Researcher: The target is a sulfurtransferase from Moraxellaceae, possibly one domain of it.

Target sequence: MPIEIPTVDSDGHLINHLEWTPEVAHLLAAHDDLVLTEVHLQVLFAMRIFYQRFEHAPATRPLIKFLLQSIGPEMTNAHLMALFNTGLVARTLARLSGLPKPANCL

Starting binder: MDLDEFFEEIERKARKSPEYQTFYQFLQYLARNNPDKSREELLREMRRMYRNFKEFLKALREN

The two are predicted to dock like this:
């Protein structure tokens, strides 16, 4: 049975974040030709745990701060850019973790 | 403590905590995607991840 992809908006973000699973994450990442590893999934689960506490996706700096505590000291912005093959870390991670785009500061 | 007992502990906490529900989901993912790892190896790795997860939760509560 093929895995059904939940509804996404025009930017590729899940409409209902409750429909996210790690299997859905692999499908979302395949759109970017990215194959997710265990380290990728650790980052995505950290994003979702953050969202459950604060009810918004993190911007890059708060995200890196919490990833240093969760995964380890090598979690820098440059590492995340390389790991996810993106210059837009916070946006890409929100999308792959099934969360809305990070909120503007204003 | 064996792997089953570990999972039962996390599941009990997940009933009352969305963050633990997410962590439990991650552990289930690891188990089904590492069929060739021994139960002892999985438990060792999952206990390390659990320590890190608890530090993460502590940081979230302080913010």
């Amino acid at each position: 049975m093929p895995i059904e992809i939940p509804t996404v908006d025009s930017d590729g973000h899940l409409i209902n974040h409750l429909e996210w699973t790690p299997e859905v994450a692999h499908l979302l990442a395949a759109h970017d030709d990215l194959v997710l590893t265990e380290v990728h999934l650790q980052v995505l689960f950290a994003m979702r745990i953050f969202y459950q506490r604060f009810e918004h996706a993190p911007a890059t700096r708060p995200l890196i701060k919490f990833l240093l505590q969760s995964i380890g000291p090598e979690m820098t912005n440059a590492h995340l850019m390389a790991l996810f093959n993106t210059g837009l870390v916070a946006r890409t991670l929100a999308r792959l973790s099934g969360l809305p785009k990070p909120a503007n500061c204003l | 403590m064996d792997l089953d007992e570990f999972f039962e502990e996390i599941e009990r906490k997940a009933r009352k905590s969305p963050e633990y529900q997410t962590f439990y989901q991650f552990l289930q993912y690891l188990a089904r995607n590492n069929p060739d790892k021994s139960r002892e190896e999985l438990l060792r790795e999952m206990r390390r991840m659990y320590r890190n997860f608890k530090e993460f939760l502590k940081a979230l509560r302080e913010n």

Modeller: The structures are computed, and every effect on binding is a prediction drawn from them rather than a measurement.

Researcher: What does Q25M+E55R do to the starting binder?

Modeller: Predicted binding is greatly improved, making this the running best. On binder helix 2, Met25 keeps glutamine's contacts with target Pro22 and Phe45 and adds Trp20, plausibly because a flexible, nonpolar chain suits those rings. On helix 3, Arg55 reaches target Ser70, where glutamate had no steady partner. Either mutation could be responsible.

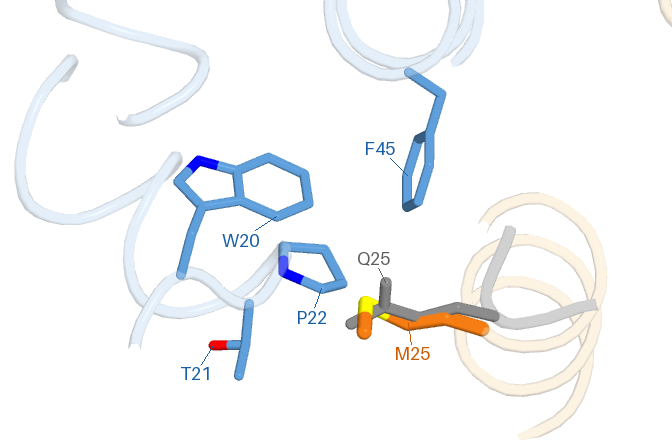
Q25M beside target Trp20, Pro22 and Phe45, with the old side chain gray, the new one orange and target residues blue. Dashes in these pictures mark polar contacts in a single prediction; the description keeps to bonds found in a majority of the models.

Researcher: And N34H+L60V?

Modeller: Predicted binding is sharply reduced, so both are dropped. In the binder's loop, His34 hydrogen-bonds to target Glu38, which asparagine only grazed. On helix 3, however, Val60 loses leucine's contacts with target Ile49 and Phe50 and a backbone hydrogen bond to Arg53. Valine may be too short for this largely hydrophobic patch.

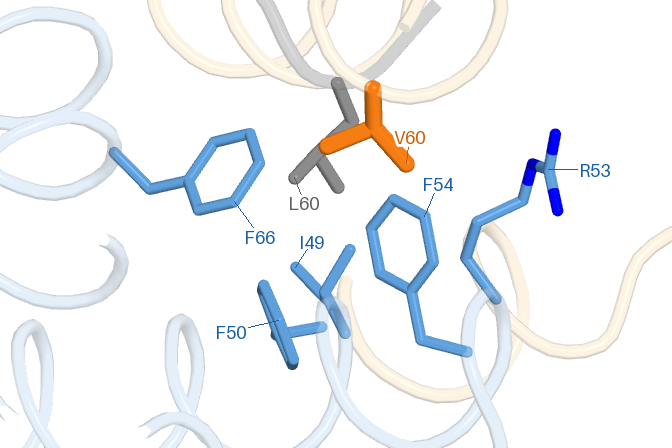
L60V with target Ile49, Phe50, Arg53, Phe54 and Phe66.

Researcher: How does F53W+F56H fare on helix 3?

Modeller: Predicted binding is much reduced, and the running best stands. Binder Phe53 lay against target Ile49, and binder Phe56 against Ala46, Ile49, Phe66 and Ser70. The variant has no reliable placement on the target, so extra bulk at 53 and polarity at 56 are only suspects.

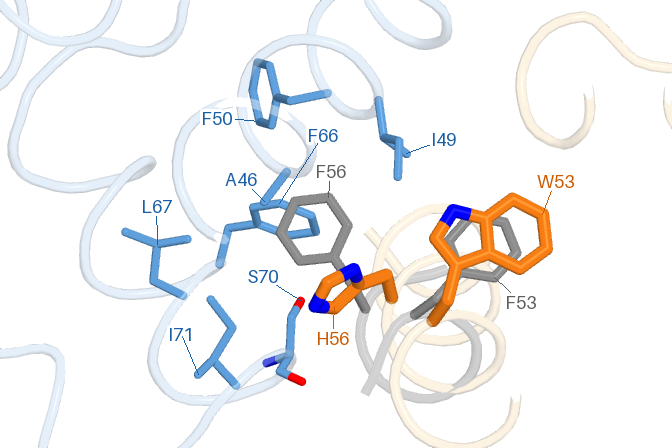
F56H and F53W with target Ala46, Ile49, Phe66 and Ser70.

Researcher: What about F26Q+R44A+F56M?

Modeller: All three are kept, as predicted binding is improved. Binder Met56 meets the same target residues as phenylalanine did, so a ring seems unnecessary there. On helix 2, Gln26 retains target Phe45 but gives up Leu41 and Gln42, while binder position 44 has no steady contact either way. The contacts don't explain the gain.

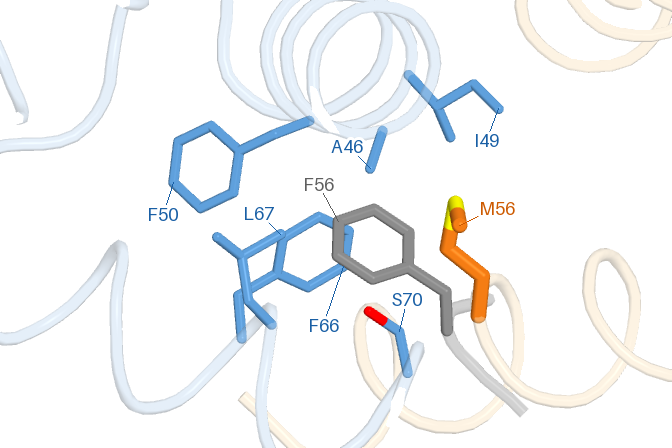
F56M with target Ala46, Ile49, Phe66 and Ser70.

Researcher: What happens with P18I+R32L+F53I?

Modeller: Predicted binding is heavily reduced, and none is retained. Binder Ile18 and Ile53 still touch target Gln52 and Ile49, respectively, but Leu32 on helix 2 cannot form arginine's salt bridge to target Glu23. Binder Met25 also loses target Trp20. These losses may outweigh a new salt bridge from binder Lys37 to target Glu38.

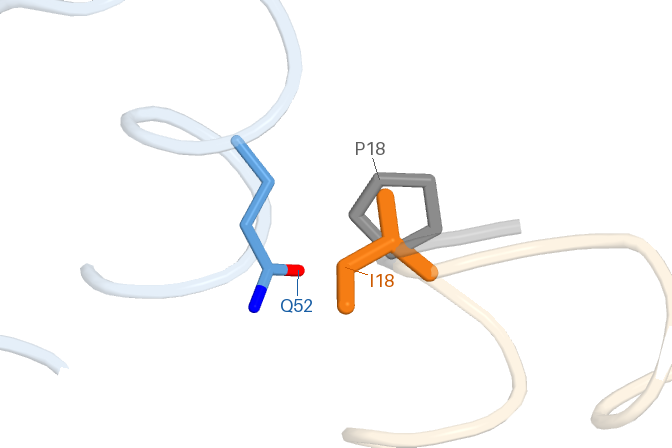
P18I beside target Gln52.

Researcher: And E45K+N63Q?

Modeller: This becomes the running best, with predicted binding improved. Binder Glu45 on helix 3 sat near the like charge of target Glu38; lysine turns that likely repulsion into a salt bridge. At the binder's tail, Gln63 keeps asparagine's hydrogen bond to target Gln69, loses the one to Lys65 and gains contact with Phe54. Their separate contributions are unknown.

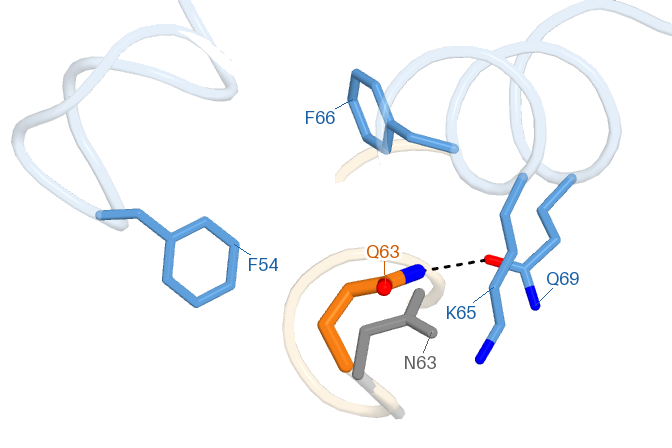
N63Q with target Phe54, Lys65, Phe66 and Gln69.

Researcher: What follows from M25L+Q26F on helix 2?

Modeller: Predicted binding is reduced, so the binder keeps Met25 and Gln26. Phenylalanine touches target Phe45 just as glutamine did, but Leu25 loses steady contact with target Trp20, Pro22 and Phe45. Hydrophobicity alone seems insufficient; methionine's longer, unbranched shape may matter.

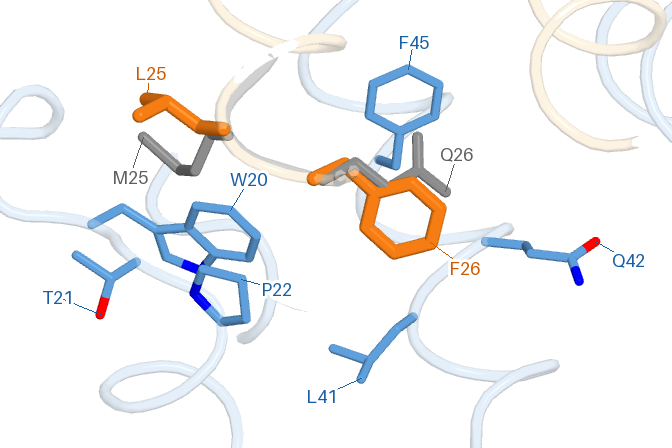
M25L and Q26F with target Trp20, Pro22, Gln42 and Phe45.

Researcher: How about Y29R+K45Y?

Modeller: The pair is discarded, with predicted binding greatly reduced. On helix 2, binder Tyr29 contacted target Pro22, Glu23 and Leu41 and hydrogen-bonded to His26; arginine touches only Thr21 and Pro22. Binder Tyr45 swaps the salt bridge to target Glu38 for a hydrogen bond and packing. Binder Met25 loses its contacts too, suggesting that helix 2 shifts.

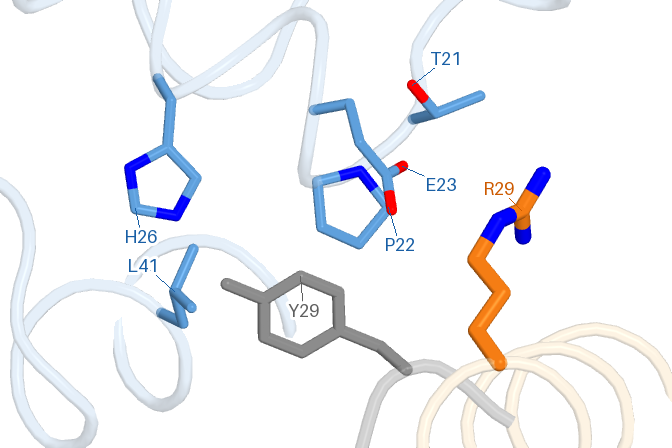
Y29R with target Thr21, Pro22, Glu23, His26 and Leu41.

Researcher: What does T22R+M25K+R55I give?

Modeller: Predicted binding is severely reduced, leaving the running best in place. On helix 2, binder Thr22 sat against target Phe45 and Ile49 and hydrogen-bonded to Gln52, while binder Arg55 only brushed the target. The variant finds no dependable pose. Long, charged chains at 22 and 25 may suit the nonpolar surface poorly.

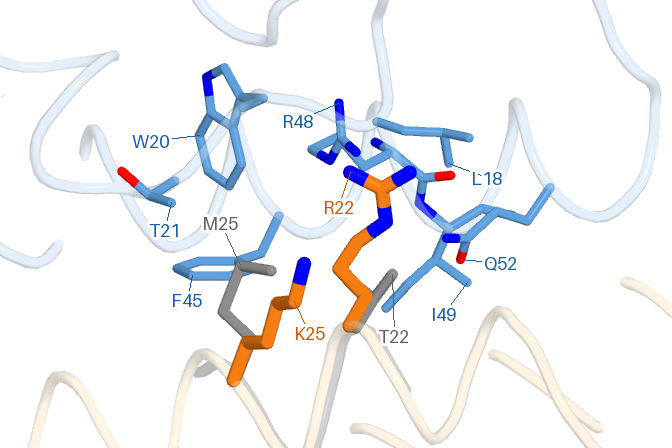
T22R and M25K laid onto the earlier design's pose, with target Trp20, Phe45, Ile49 and Gln52.

Researcher: And R32H+L60F?

Modeller: Neither is adopted, since predicted binding is reduced. Binder His32 loses the salt bridge to target Glu23. Binder Phe60 contacts target Arg53, Phe54 and Phe66, with a backbone hydrogen bond to Arg53, but misses Ile49 and Phe50. Valine missed those too, so shape may count more than size.

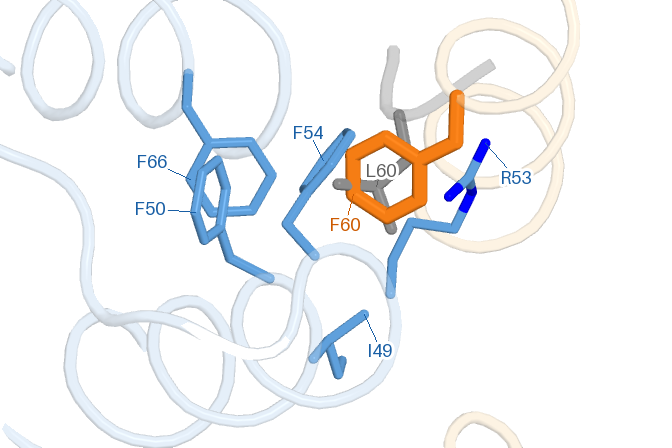
L60F with target Ile49, Phe50, Arg53, Phe54 and Phe66.

Researcher: Where does K45E+Q63L land?

Modeller: Predicted binding is essentially unchanged, and the binder retains Lys45 and Gln63. Glutamate gives up the salt bridge to target Glu38. Leucine loses the hydrogen bond to target Gln69 but nestles against Phe50, Phe54, Lys65 and Phe66. The effects may cancel, or both may be small.

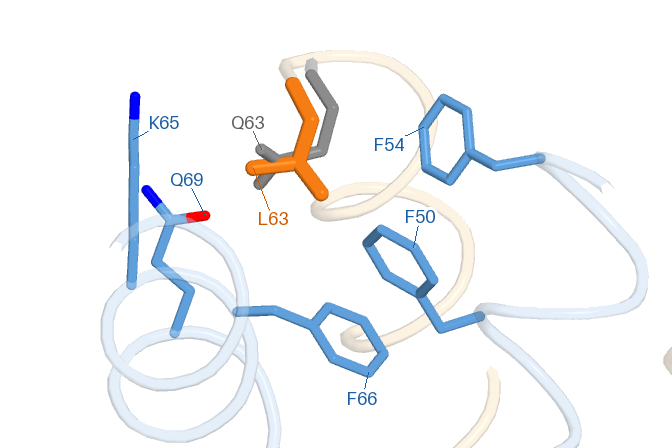
Q63L with target Phe50, Phe54, Lys65, Phe66 and Gln69.

Researcher: What about E19D+M25E+A59E?

Modeller: Predicted binding is much reduced, so none carries forward. On helix 2, the shorter Asp19 only skims target Ile49 and Gln52, which glutamate rested against. Binder Glu25 loses target Trp20 and Pro22 and scarcely reaches Phe45, probably because its charge suits those rings poorly. On helix 3, Glu59 gains contact with target Gln69, but binder Gln63 loses its hydrogen bond there.

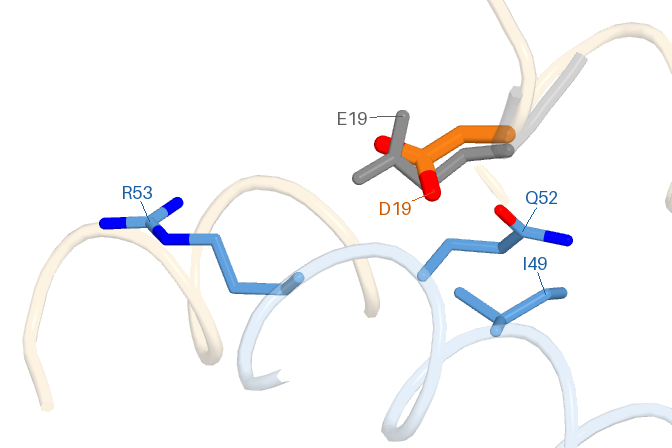
E19D with target Ile49, Gln52 and Arg53.

Researcher: How does M49L+N52I do on helix 3?

Modeller: Predicted binding is improved, and both join the running best. Binder Asn52 only grazed target Ser70, whereas isoleucine settles against Ile71, as binder Met56 now does too. That plausibly extends the hydrophobic interface. Binder Leu49, replacing a methionine without steady contacts, just brushes target Gln42, and binder Gln26 gains a hydrogen bond to that residue.

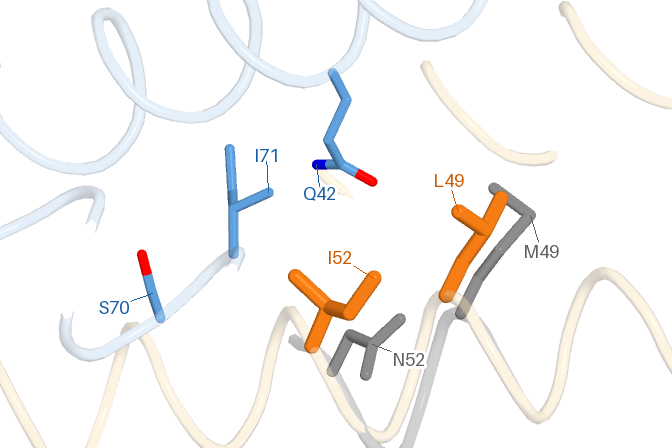
N52I and M49L with target Gln42, Ser70 and Ile71.

Researcher: And Y29H+K45F?

Modeller: With predicted binding reduced, both are set aside. Binder His29 keeps target Pro22 and Leu41 but loses Glu23 and the hydrogen bond to His26, perhaps lacking tyrosine's reach. At binder position 45, uncharged phenylalanine cannot form the salt bridge and hardly meets target Glu38.

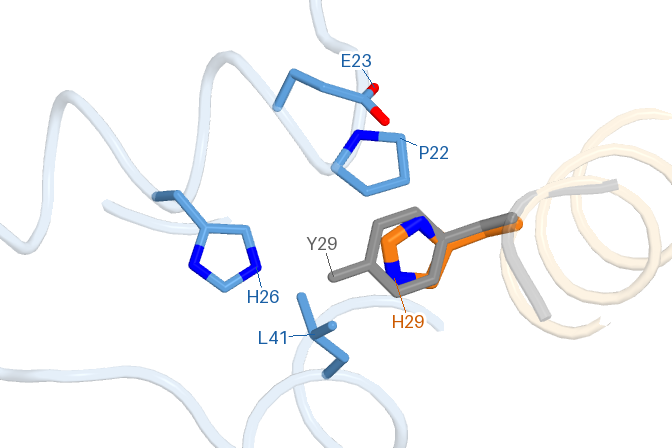
Y29H with target Pro22, Glu23, His26 and Leu41.

Researcher: What is the effect of I52W+M56N?

Modeller: Predicted binding is strongly reduced, and the running best holds. Binder Trp52 contacts target Gln42 instead of Ile71. Binder Asn56 hydrogen-bonds to target Ser70 but loses Ala46 and Ile71. The new polar contact seems a poor exchange for that nonpolar packing.

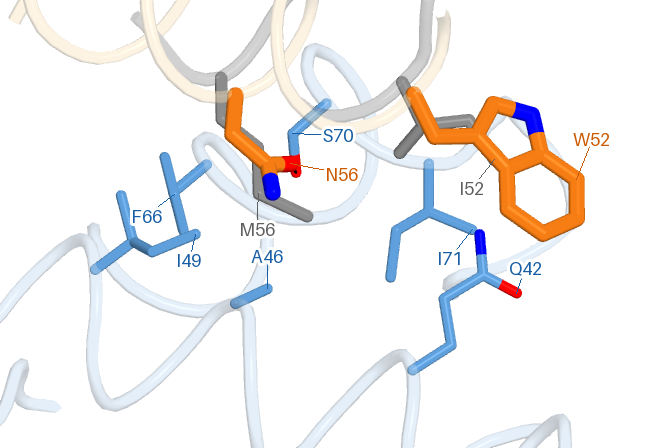
M56N and I52W with target Gln42, Ala46, Ser70 and Ile71.

Researcher: What about F53A+M56T?

Modeller: These are left behind too, as predicted binding is reduced. Binder Ala53 no longer reaches target Ile49, and binder Thr56 loses target Ala46 and Ile71. The smaller side chains probably leave this surface underfilled, despite new hydrogen bonds from binder Arg55 and Glu62.

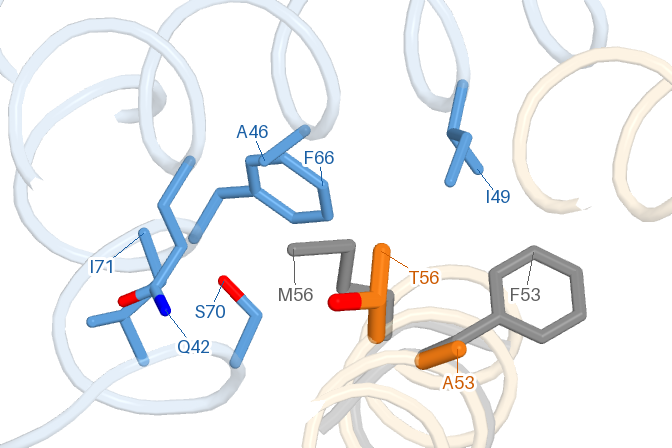
M56T and F53A with target Ala46, Ile49, Phe66 and Ile71.

Researcher: And L30A+L60M?

Modeller: Predicted binding is about the same, so both leucines stay. On helix 2, binder Leu30 only brushed target Glu38, leaving alanine little to lose. Binder Met60 keeps target Ile49, Arg53, Phe54 and Phe66, missing only Phe50, so a flexible aliphatic chain appears acceptable there.

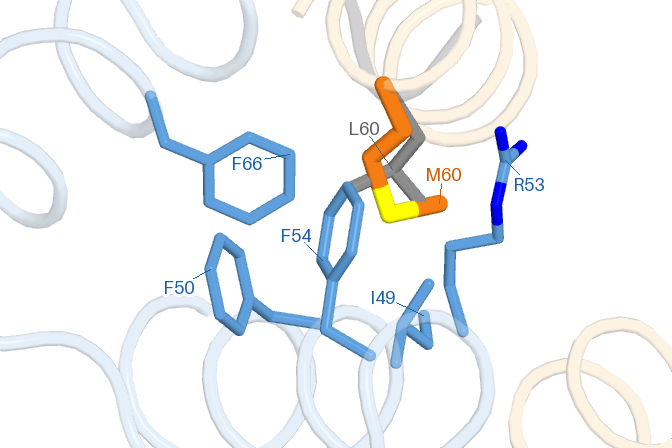
L60M with target Ile49, Phe50, Arg53, Phe54 and Phe66.

Researcher: How does T22S+L30R+M56Q compare?

Modeller: Predicted binding is greatly reduced, and the variant is dropped. Binder Arg30 gains a salt bridge to target Glu38. Binder Ser22 still hydrogen-bonds to target Gln52 but, lacking threonine's methyl, loses Phe45 and Ile49. Binder Gln56 loses target Ile49 and Ile71, and binder Ile52 also leaves Ile71. Lost hydrophobic packing is the likely cost.

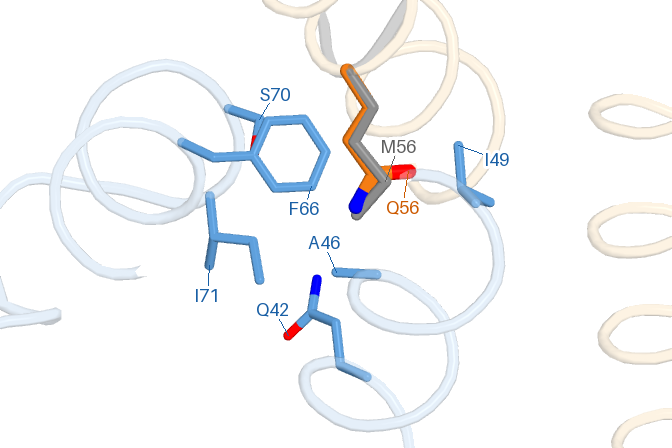
M56Q with target Ala46, Ile49, Phe66, Ser70 and Ile71.

Researcher: Which design is best overall?

Modeller: The one carrying Q25M+F26Q+R44A+E45K+M49L+N52I+E55R+F56M+N63Q. Its predicted binding is greatly improved over the start, and its interface is modelled with confidence.

Final binder: MDLDEFFEEIERKARKSPEYQTFYMQLQYLARNNPDKSREELLAKMRRLYRIFKRMLKALREQ

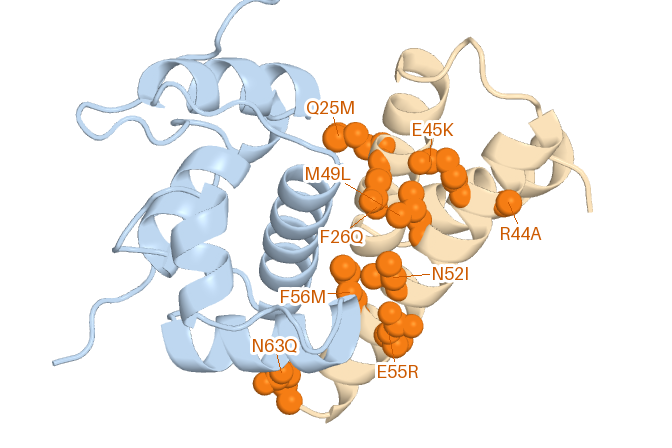
The whole final complex, with the target pale blue, the binder pale orange and side chains that differ from the start as orange spheres.

Researcher: What does this target want from a binder?

Modeller: The predictions favor well-fitted nonpolar side chains with polar partners around them, though mutations always came in groups, so individual roles are inferred. On binder helix 3, that means Ile52 against target Ile71, Phe53 against Ile49, methionine or phenylalanine at 56 across Ala46, Ile49 and Phe66, and leucine or methionine at 60 against Ile49, Phe54 and Phe66.

On binder helix 2, they favor Thr22 for both its methyl and its hydroxyl, Met25 against target Trp20, Pro22 and Phe45, and Tyr29 reaching target His26. Binder Arg32 and Lys45 complement target Glu23 and Glu38, although the evidence for lysine is weaker. Binder position 63 appears tolerant.

They disfavor charge at binder position 25, polar residues at 56, smaller side chains at 53, tryptophan at 52, valine or phenylalanine at 60, and giving up hydrophobic packing for an extra hydrogen bond or salt bridge.